Researcher: The target is archease from Myxococcia, possibly a single domain of it: MSGRGHRPLEHTADLAVELWAPDEASLLVEGARALVELLTDGAELHGSAERPVELEALDPEDRLVRWLGEVLFLASTEGFLVTDAALELAGSSLRGTMRGEPGATARLRSEIKAVTYHDLQLTRGPEGYRARVVFDV

The starting minibinder is: REYRRIDRYIDIDGEPVVAVILDGRQYARIYGNTLTVAIDGRGSIFEDFDLDDVEDEDELFDYVEDLIEEIESR

Modeller: All structures and binding changes here are computed from modelled interfaces, not measured.

Researcher: Do the binder mutations tyrosine 9 to arginine, alanine 19 to leucine and arginine 29 to glutamate weaken or strengthen its grip?

Modeller: They weaken it, by prediction. Each alters one of the first three strands, but neither the start nor the variant docks convincingly, so no contact explains the drop. The start remains our baseline.

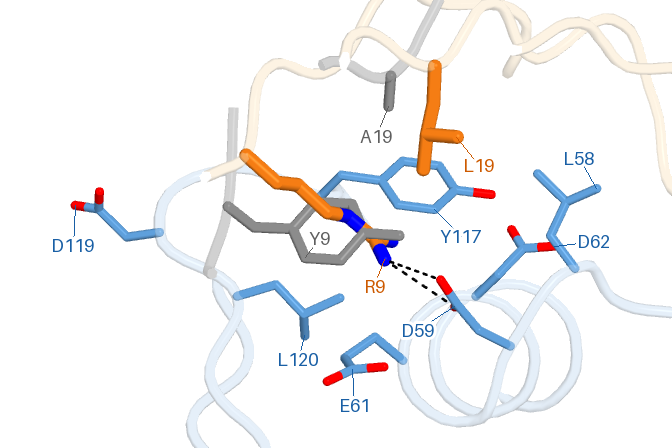
Tyrosine 9 to arginine and alanine 19 to leucine near target Asp62 and Tyr117, with old side chains gray, new ones orange and target residues blue. Each close-up shows one of several predicted models, with close polar atoms joined by dashes; a bond that most other predictions lack is treated as absent in the text.

Researcher: Does a variant with arginine 5 to leucine, arginine 8 to glycine and isoleucine 10 to leucine bind better or worse?

Modeller: Worse, the model says. The binder's first strand loses two positive charges and gains a flexible glycine, but its placement on the target stays uncertain.

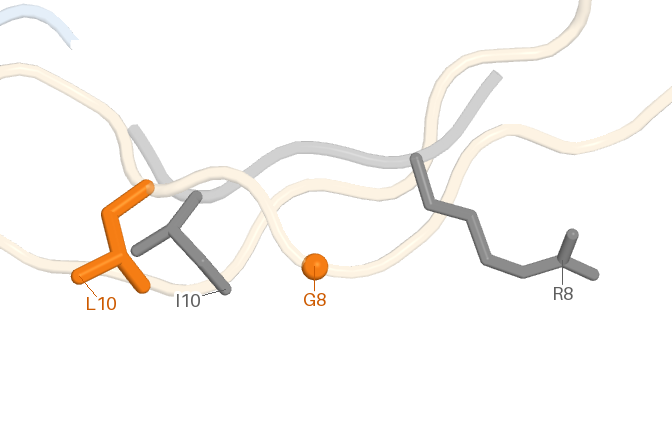
Isoleucine 10 to leucine and arginine 8 to glycine, with no target residue close enough to draw.

Researcher: Would you keep or drop glutamine 26 to arginine?

Modeller: Drop it; predicted binding suffers. A positive charge on the binder's third strand yields no reliable binding mode.

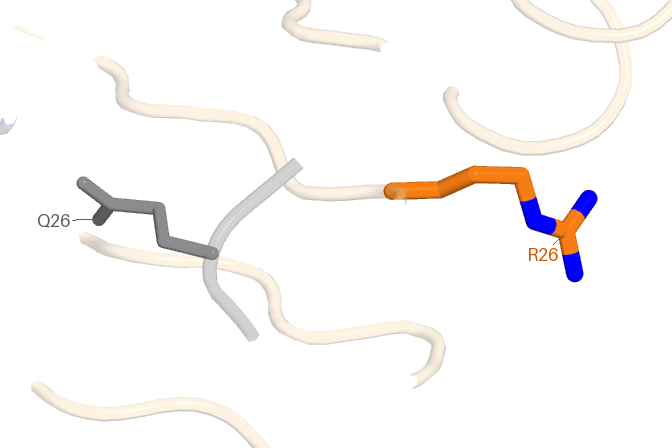
Glutamine 26 to arginine, with no target residue in range.

Researcher: What does glutamine 26 to glutamate do to the grip?

Modeller: It is expected to weaken it. Neither charge helps here, and without a trustworthy interface I can't say why.

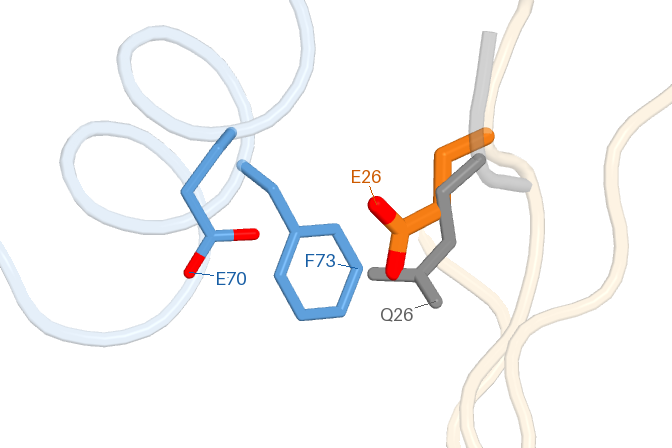
Glutamine 26 to glutamate, shown with target Glu70 and Phe73.

Researcher: Is aspartate 11 to glutamate better or worse than the baseline?

Modeller: Worse, in computed binding. This first-strand side chain keeps its charge and grows by one carbon, and the docking is still unresolved.

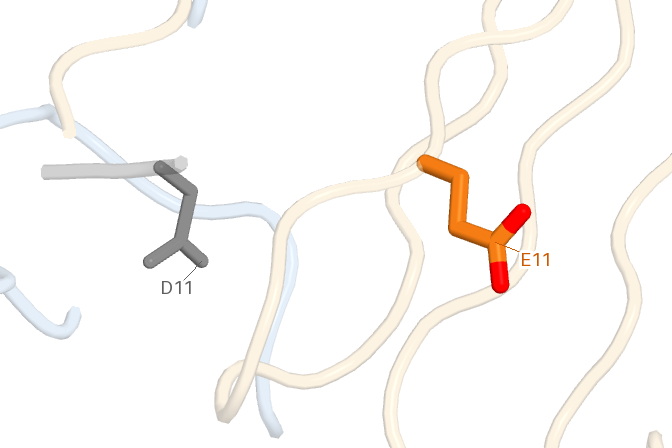
Aspartate 11 to glutamate, with no target residue near enough to show.

Researcher: Would you keep arginine 5 to leucine, isoleucine 12 to leucine, aspartate 13 to glycine and alanine 19 to serine?

Modeller: Drop them; modelled binding falls. They alter the binder's first two strands and the loop between, with no dependable contacts to interpret.

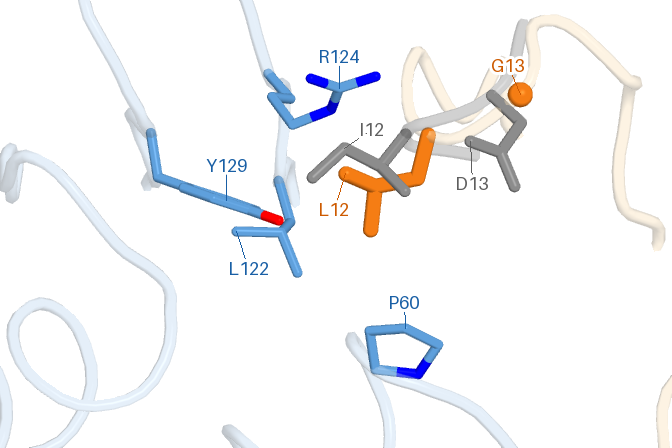
Isoleucine 12 to leucine and aspartate 13 to glycine, with target Pro60, Leu122, Arg124 and Tyr129.

Researcher: How do aspartate 11 to asparagine, arginine 29 to phenylalanine and glycine 43 to phenylalanine affect the grip?

Modeller: They strengthen it greatly in the prediction, and this becomes the baseline. The binder now has a defined place on the target. Its Phe29, on the third strand, rests against target Leu58, Asp62 and Tyr117, and its Phe43, on the fifth, covers target Glu56, Ala57 and Leu58. Binder Asn11 only grazes target Glu61.

The rings plausibly bury a hydrophobic patch around Leu58 that a charged arginine and a bare glycine cover poorly, though the three mutations share the credit.

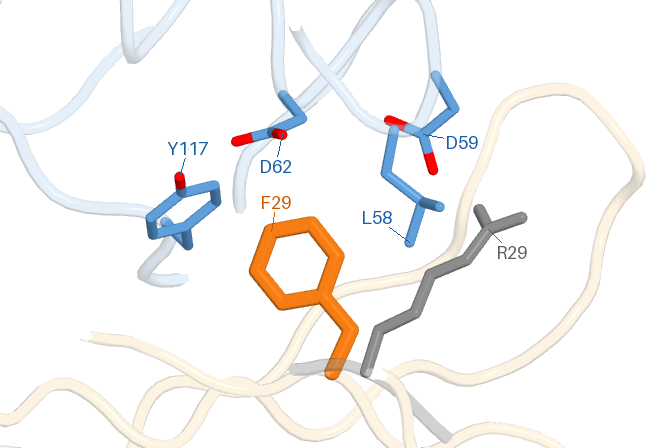
Arginine 29 to phenylalanine, with target Leu58, Asp59, Asp62 and Tyr117.

Researcher: Does phenylalanine 43 to leucine bind better or worse?

Modeller: Worse, by prediction. Leucine only brushes the target's Glu56 to Leu58 stretch, where the ring lies snugly. Binder Tyr27 also loses its hydrogen bond and packing with target Asp62, and binder Thr36 leaves target Leu58. A broad, flat side chain seems to suit this spot better than a smaller branched one.

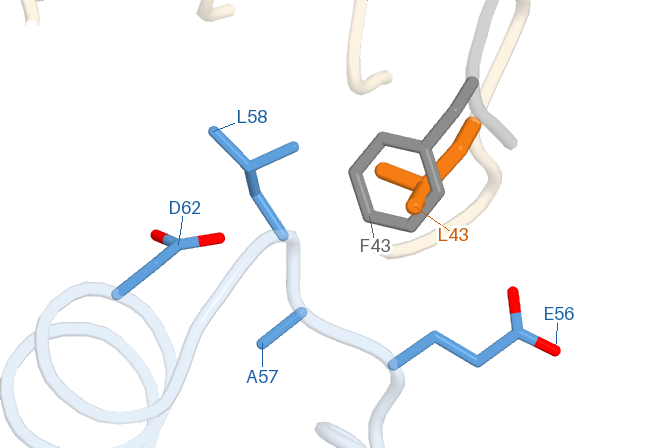
Phenylalanine 43 to leucine, with target Glu56, Ala57, Leu58 and Asp62.

Researcher: Keep or drop arginine 8 to methionine, isoleucine 12 to glutamate, glycine 41 to serine and phenylalanine 43 to leucine?

Modeller: Drop them; predicted binding falls sharply and the docking becomes unreliable. In the baseline, binder Arg8 makes a backbone hydrogen bond with target Asp119, and Gly41 skims target Glu56. The binder's loop residue Ile12 nestles against target Glu61, Leu122 and Thr123, so glutamate there could be repelled by Glu61 and cover Leu122 poorly. The Phe43 ring goes too, so the blame can't be assigned.

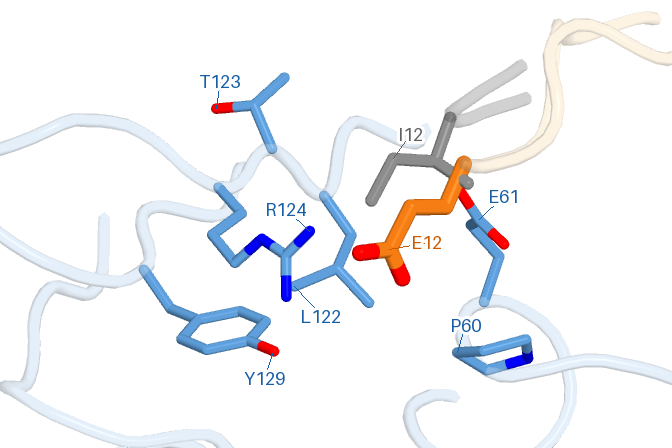
Isoleucine 12 to glutamate, with target Glu61, Leu122, Thr123 and Arg124.

Researcher: Do aspartate 7 to isoleucine, phenylalanine 29 to tryptophan and threonine 36 to phenylalanine tighten or loosen the grip?

Modeller: They loosen it greatly in the model, leaving no credible arrangement. Binder Asp7 hydrogen-bonds to the backbone of target Tyr117, which an isoleucine side chain cannot do. Binder Phe29 and Thr36 both already touch target Leu58, so enlarging both may crowd it.

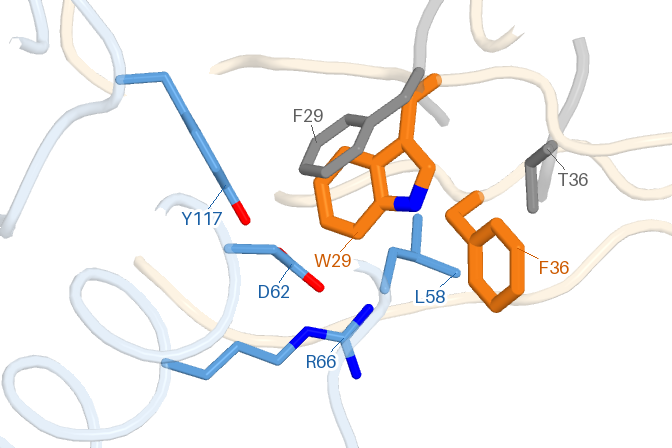
Phenylalanine 29 to tryptophan and threonine 36 to phenylalanine, with target Leu58, Asp62, Arg66 and Tyr117.

Researcher: Is binding better or worse with arginine 5 to lysine, tyrosine 9 to alanine, threonine 36 to serine and phenylalanine 43 to leucine?

Modeller: Worse, as computed, and the binder shifts. Its Lys5 keeps the salt bridge to target Asp136 but loses Thr116. Its Ala9 reaches only target Tyr117, whereas tyrosine also covers Glu61, Asp119 and Leu120. Binder Ser36 and Leu43 retain their target partners, and Leu43 adds a backbone hydrogen bond to Glu56.

A salt bridge forms between binder Arg25 and target Glu70, but binder Arg8 loses its bond to target Asp119. The gains apparently don't offset four smaller side chains.

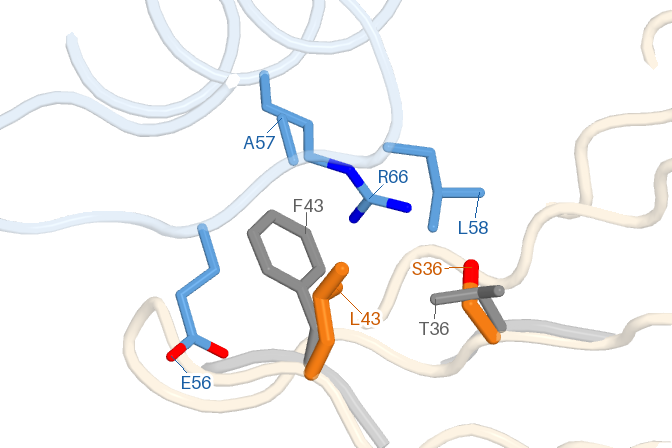
Phenylalanine 43 to leucine and threonine 36 to serine, with target Glu56, Ala57, Leu58 and Arg66.

Researcher: Would you keep alanine 38 to serine?

Modeller: Either way; predicted binding hardly moves, so the baseline stands. On the binder's fourth strand, the new hydroxyl bonds to target Arg66, where alanine has no steady partner. Binder Tyr9 gains a hydrogen bond to target Asp59, but the links from binder Arg5 to target Asp136 and binder Tyr27 to target Asp62 disappear. Gains and losses seem to cancel.

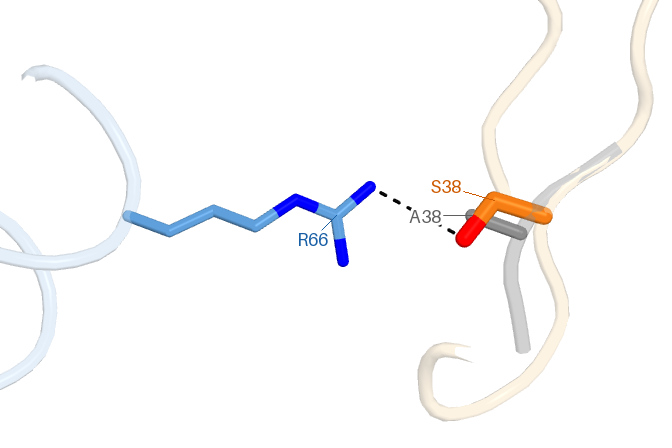
Alanine 38 to serine, with target Arg66.

Researcher: What happens to the grip with isoleucine 21 to valine, alanine 38 to serine, serine 44 to threonine and glutamate 72 to lysine?

Modeller: It is predicted to strengthen greatly, and all four enter the baseline. Binder Val21, on the second strand, touches target Tyr117 as isoleucine does, and Ser38 again bonds to target Arg66. Binder Tyr27 trades target Asp62 for Tyr117, while Thr44 and the helix residue Lys72 make no lasting target contact.

Since Ser38 alone is neutral, the other mutations probably matter. Valine and threonine favor strands, and lysine reduces the binder's negative charge opposite an acidic surface, but the contacts don't settle the cause.

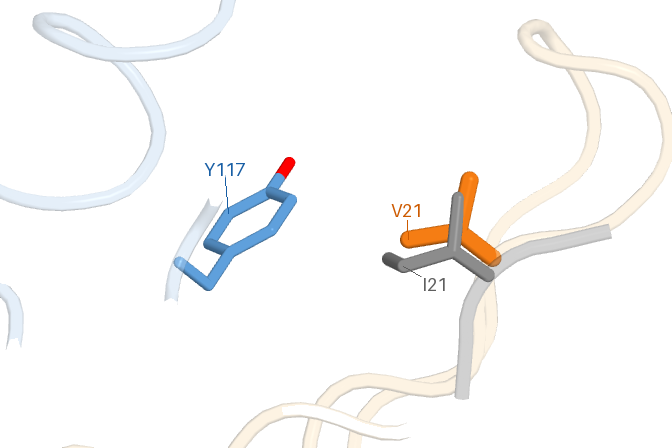
Isoleucine 21 to valine, with target Tyr117.

Researcher: Does tyrosine 9 to tryptophan bind better or worse?

Modeller: Far worse, in the prediction. Binder Tyr9 hydrogen-bonds to target Asp59 and lies against Glu61, Tyr117 and Leu120. Tryptophan keeps the last two and adds Asp119, but loses Asp59 and Glu61. The site seems to favor tyrosine's shape and hydroxyl over extra bulk.

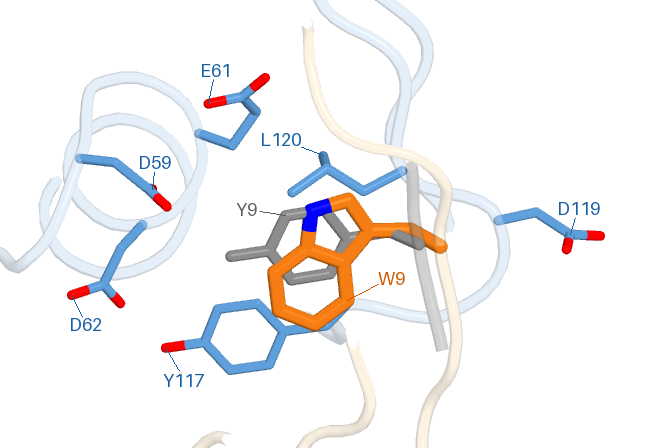
Tyrosine 9 to tryptophan, with target Asp59, Glu61, Tyr117, Asp119 and Leu120.

Researcher: Keep or drop arginine 5 to tyrosine, aspartate 7 to methionine, phenylalanine 29 to arginine and phenylalanine 43 to arginine?

Modeller: Drop them; expected binding falls steeply and no clear binding mode survives. The binder gives up the side chains that bond to target Asp136 and the Tyr117 backbone, and both rings around target Leu58 become charged. Any of these could be responsible.

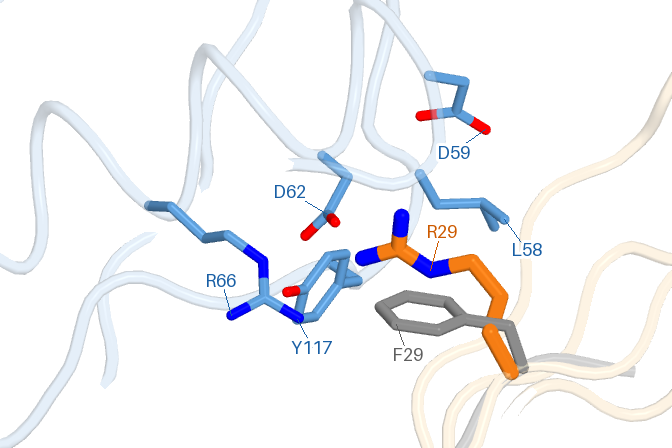
Phenylalanine 29 to arginine, with target Leu58, Asp62, Arg66 and Tyr117.

Researcher: Does glutamate 2 to proline weaken or strengthen the grip?

Modeller: It strengthens it, by prediction, and joins the baseline. Neither residue holds a steady target contact, so the interface offers no direct explanation. Proline may stiffen the binder's N-terminal loop, or removing a negative charge may help.

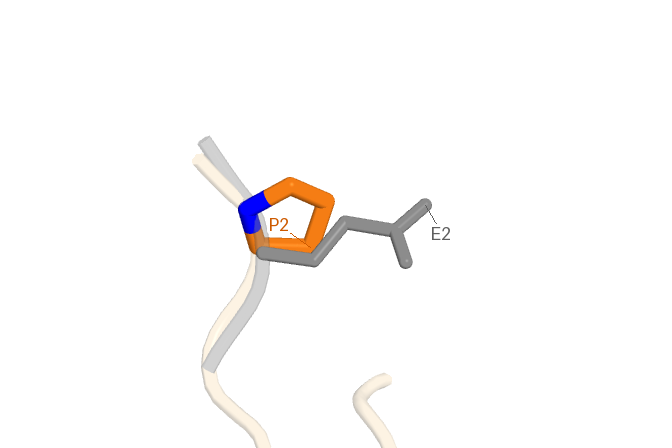
Glutamate 2 to proline, with no target residue close enough to draw.

Researcher: Is aspartate 7 to histidine better or worse?

Modeller: Far worse, as modelled. Histidine preserves the hydrogen bond to the target's Tyr117 backbone and the packing against Tyr117 and His118, and even reaches Thr116. However, binder Arg5 loses target Thr116, and binder Tyr3 loses its hydrogen bond to target Asp136. The larger ring may displace its neighbors.

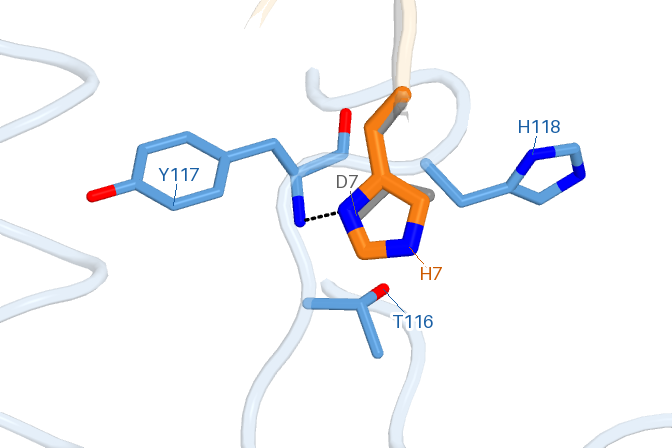
Aspartate 7 to histidine, with target Thr116, Tyr117 and His118.

Researcher: Would you keep arginine 5 to leucine?

Modeller: Drop it; predicted binding suffers badly. Leucine still touches target Thr116 but cannot form the salt bridge to Asp136, and a new hydrogen bond from binder Asp7 to the target's His118 backbone doesn't compensate. The positive charge probably matters, although the lone Ser38 variant loses that bridge with no net cost.

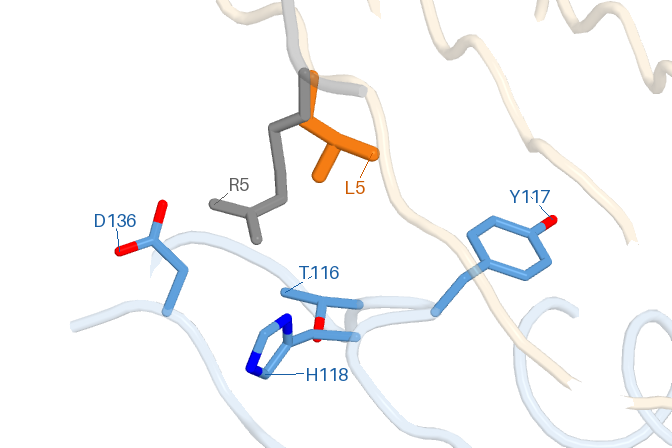
Arginine 5 to leucine, with target Thr116, Tyr117, His118 and Asp136.

Researcher: Which design is best overall?

Modeller: The baseline with Pro2, Asn11, Val21, Phe29, Ser38, Phe43, Thr44 and Lys72. It has a well-defined modelled interface and is predicted to bind far better than the start: RPYRRIDRYINIDGEPVVAVVLDGRQYAFIYGNTLTVSIDGRFTIFEDFDLDDVEDEDELFDYVEDLIEEIKSR

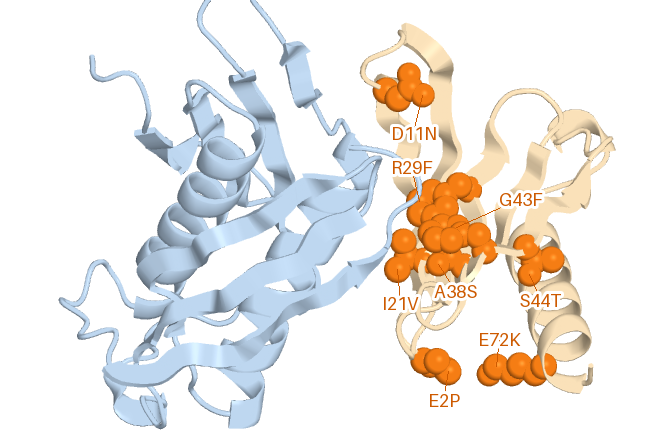
The final complex, with the target pale blue, the binder pale orange and side chains that differ from the start as orange spheres.

Researcher: What does this target want from a binder?

Modeller: The predictions favor hydrophobic cover around target Leu58 and Tyr117. Binder Phe29 touches both, Phe43 and small Thr36 flank Leu58, and Ala19, Val21 and Tyr27 surround Tyr117.

Along the target's Thr116 to Leu120 loop, they favor positively charged Arg5 reaching target Asp136, compact Asp7 bonding to the Tyr117 backbone, and Tyr9 offering its hydroxyl to target Asp59. Binder Arg8 pairs with the loop through its backbone, and nonpolar Ile12 rests on target Leu122. Polar links from binder Tyr3, Arg25 and Ser38 to target Asp136, Glu70 and Arg66 complete the interface.

They disfavor bulkier rings at binder positions 7 and 9, and leucine at 5 or 43. On the weaker evidence of combined mutations, they also argue against charges at 12, 29 or 43, and against enlarging 29 and 36 together.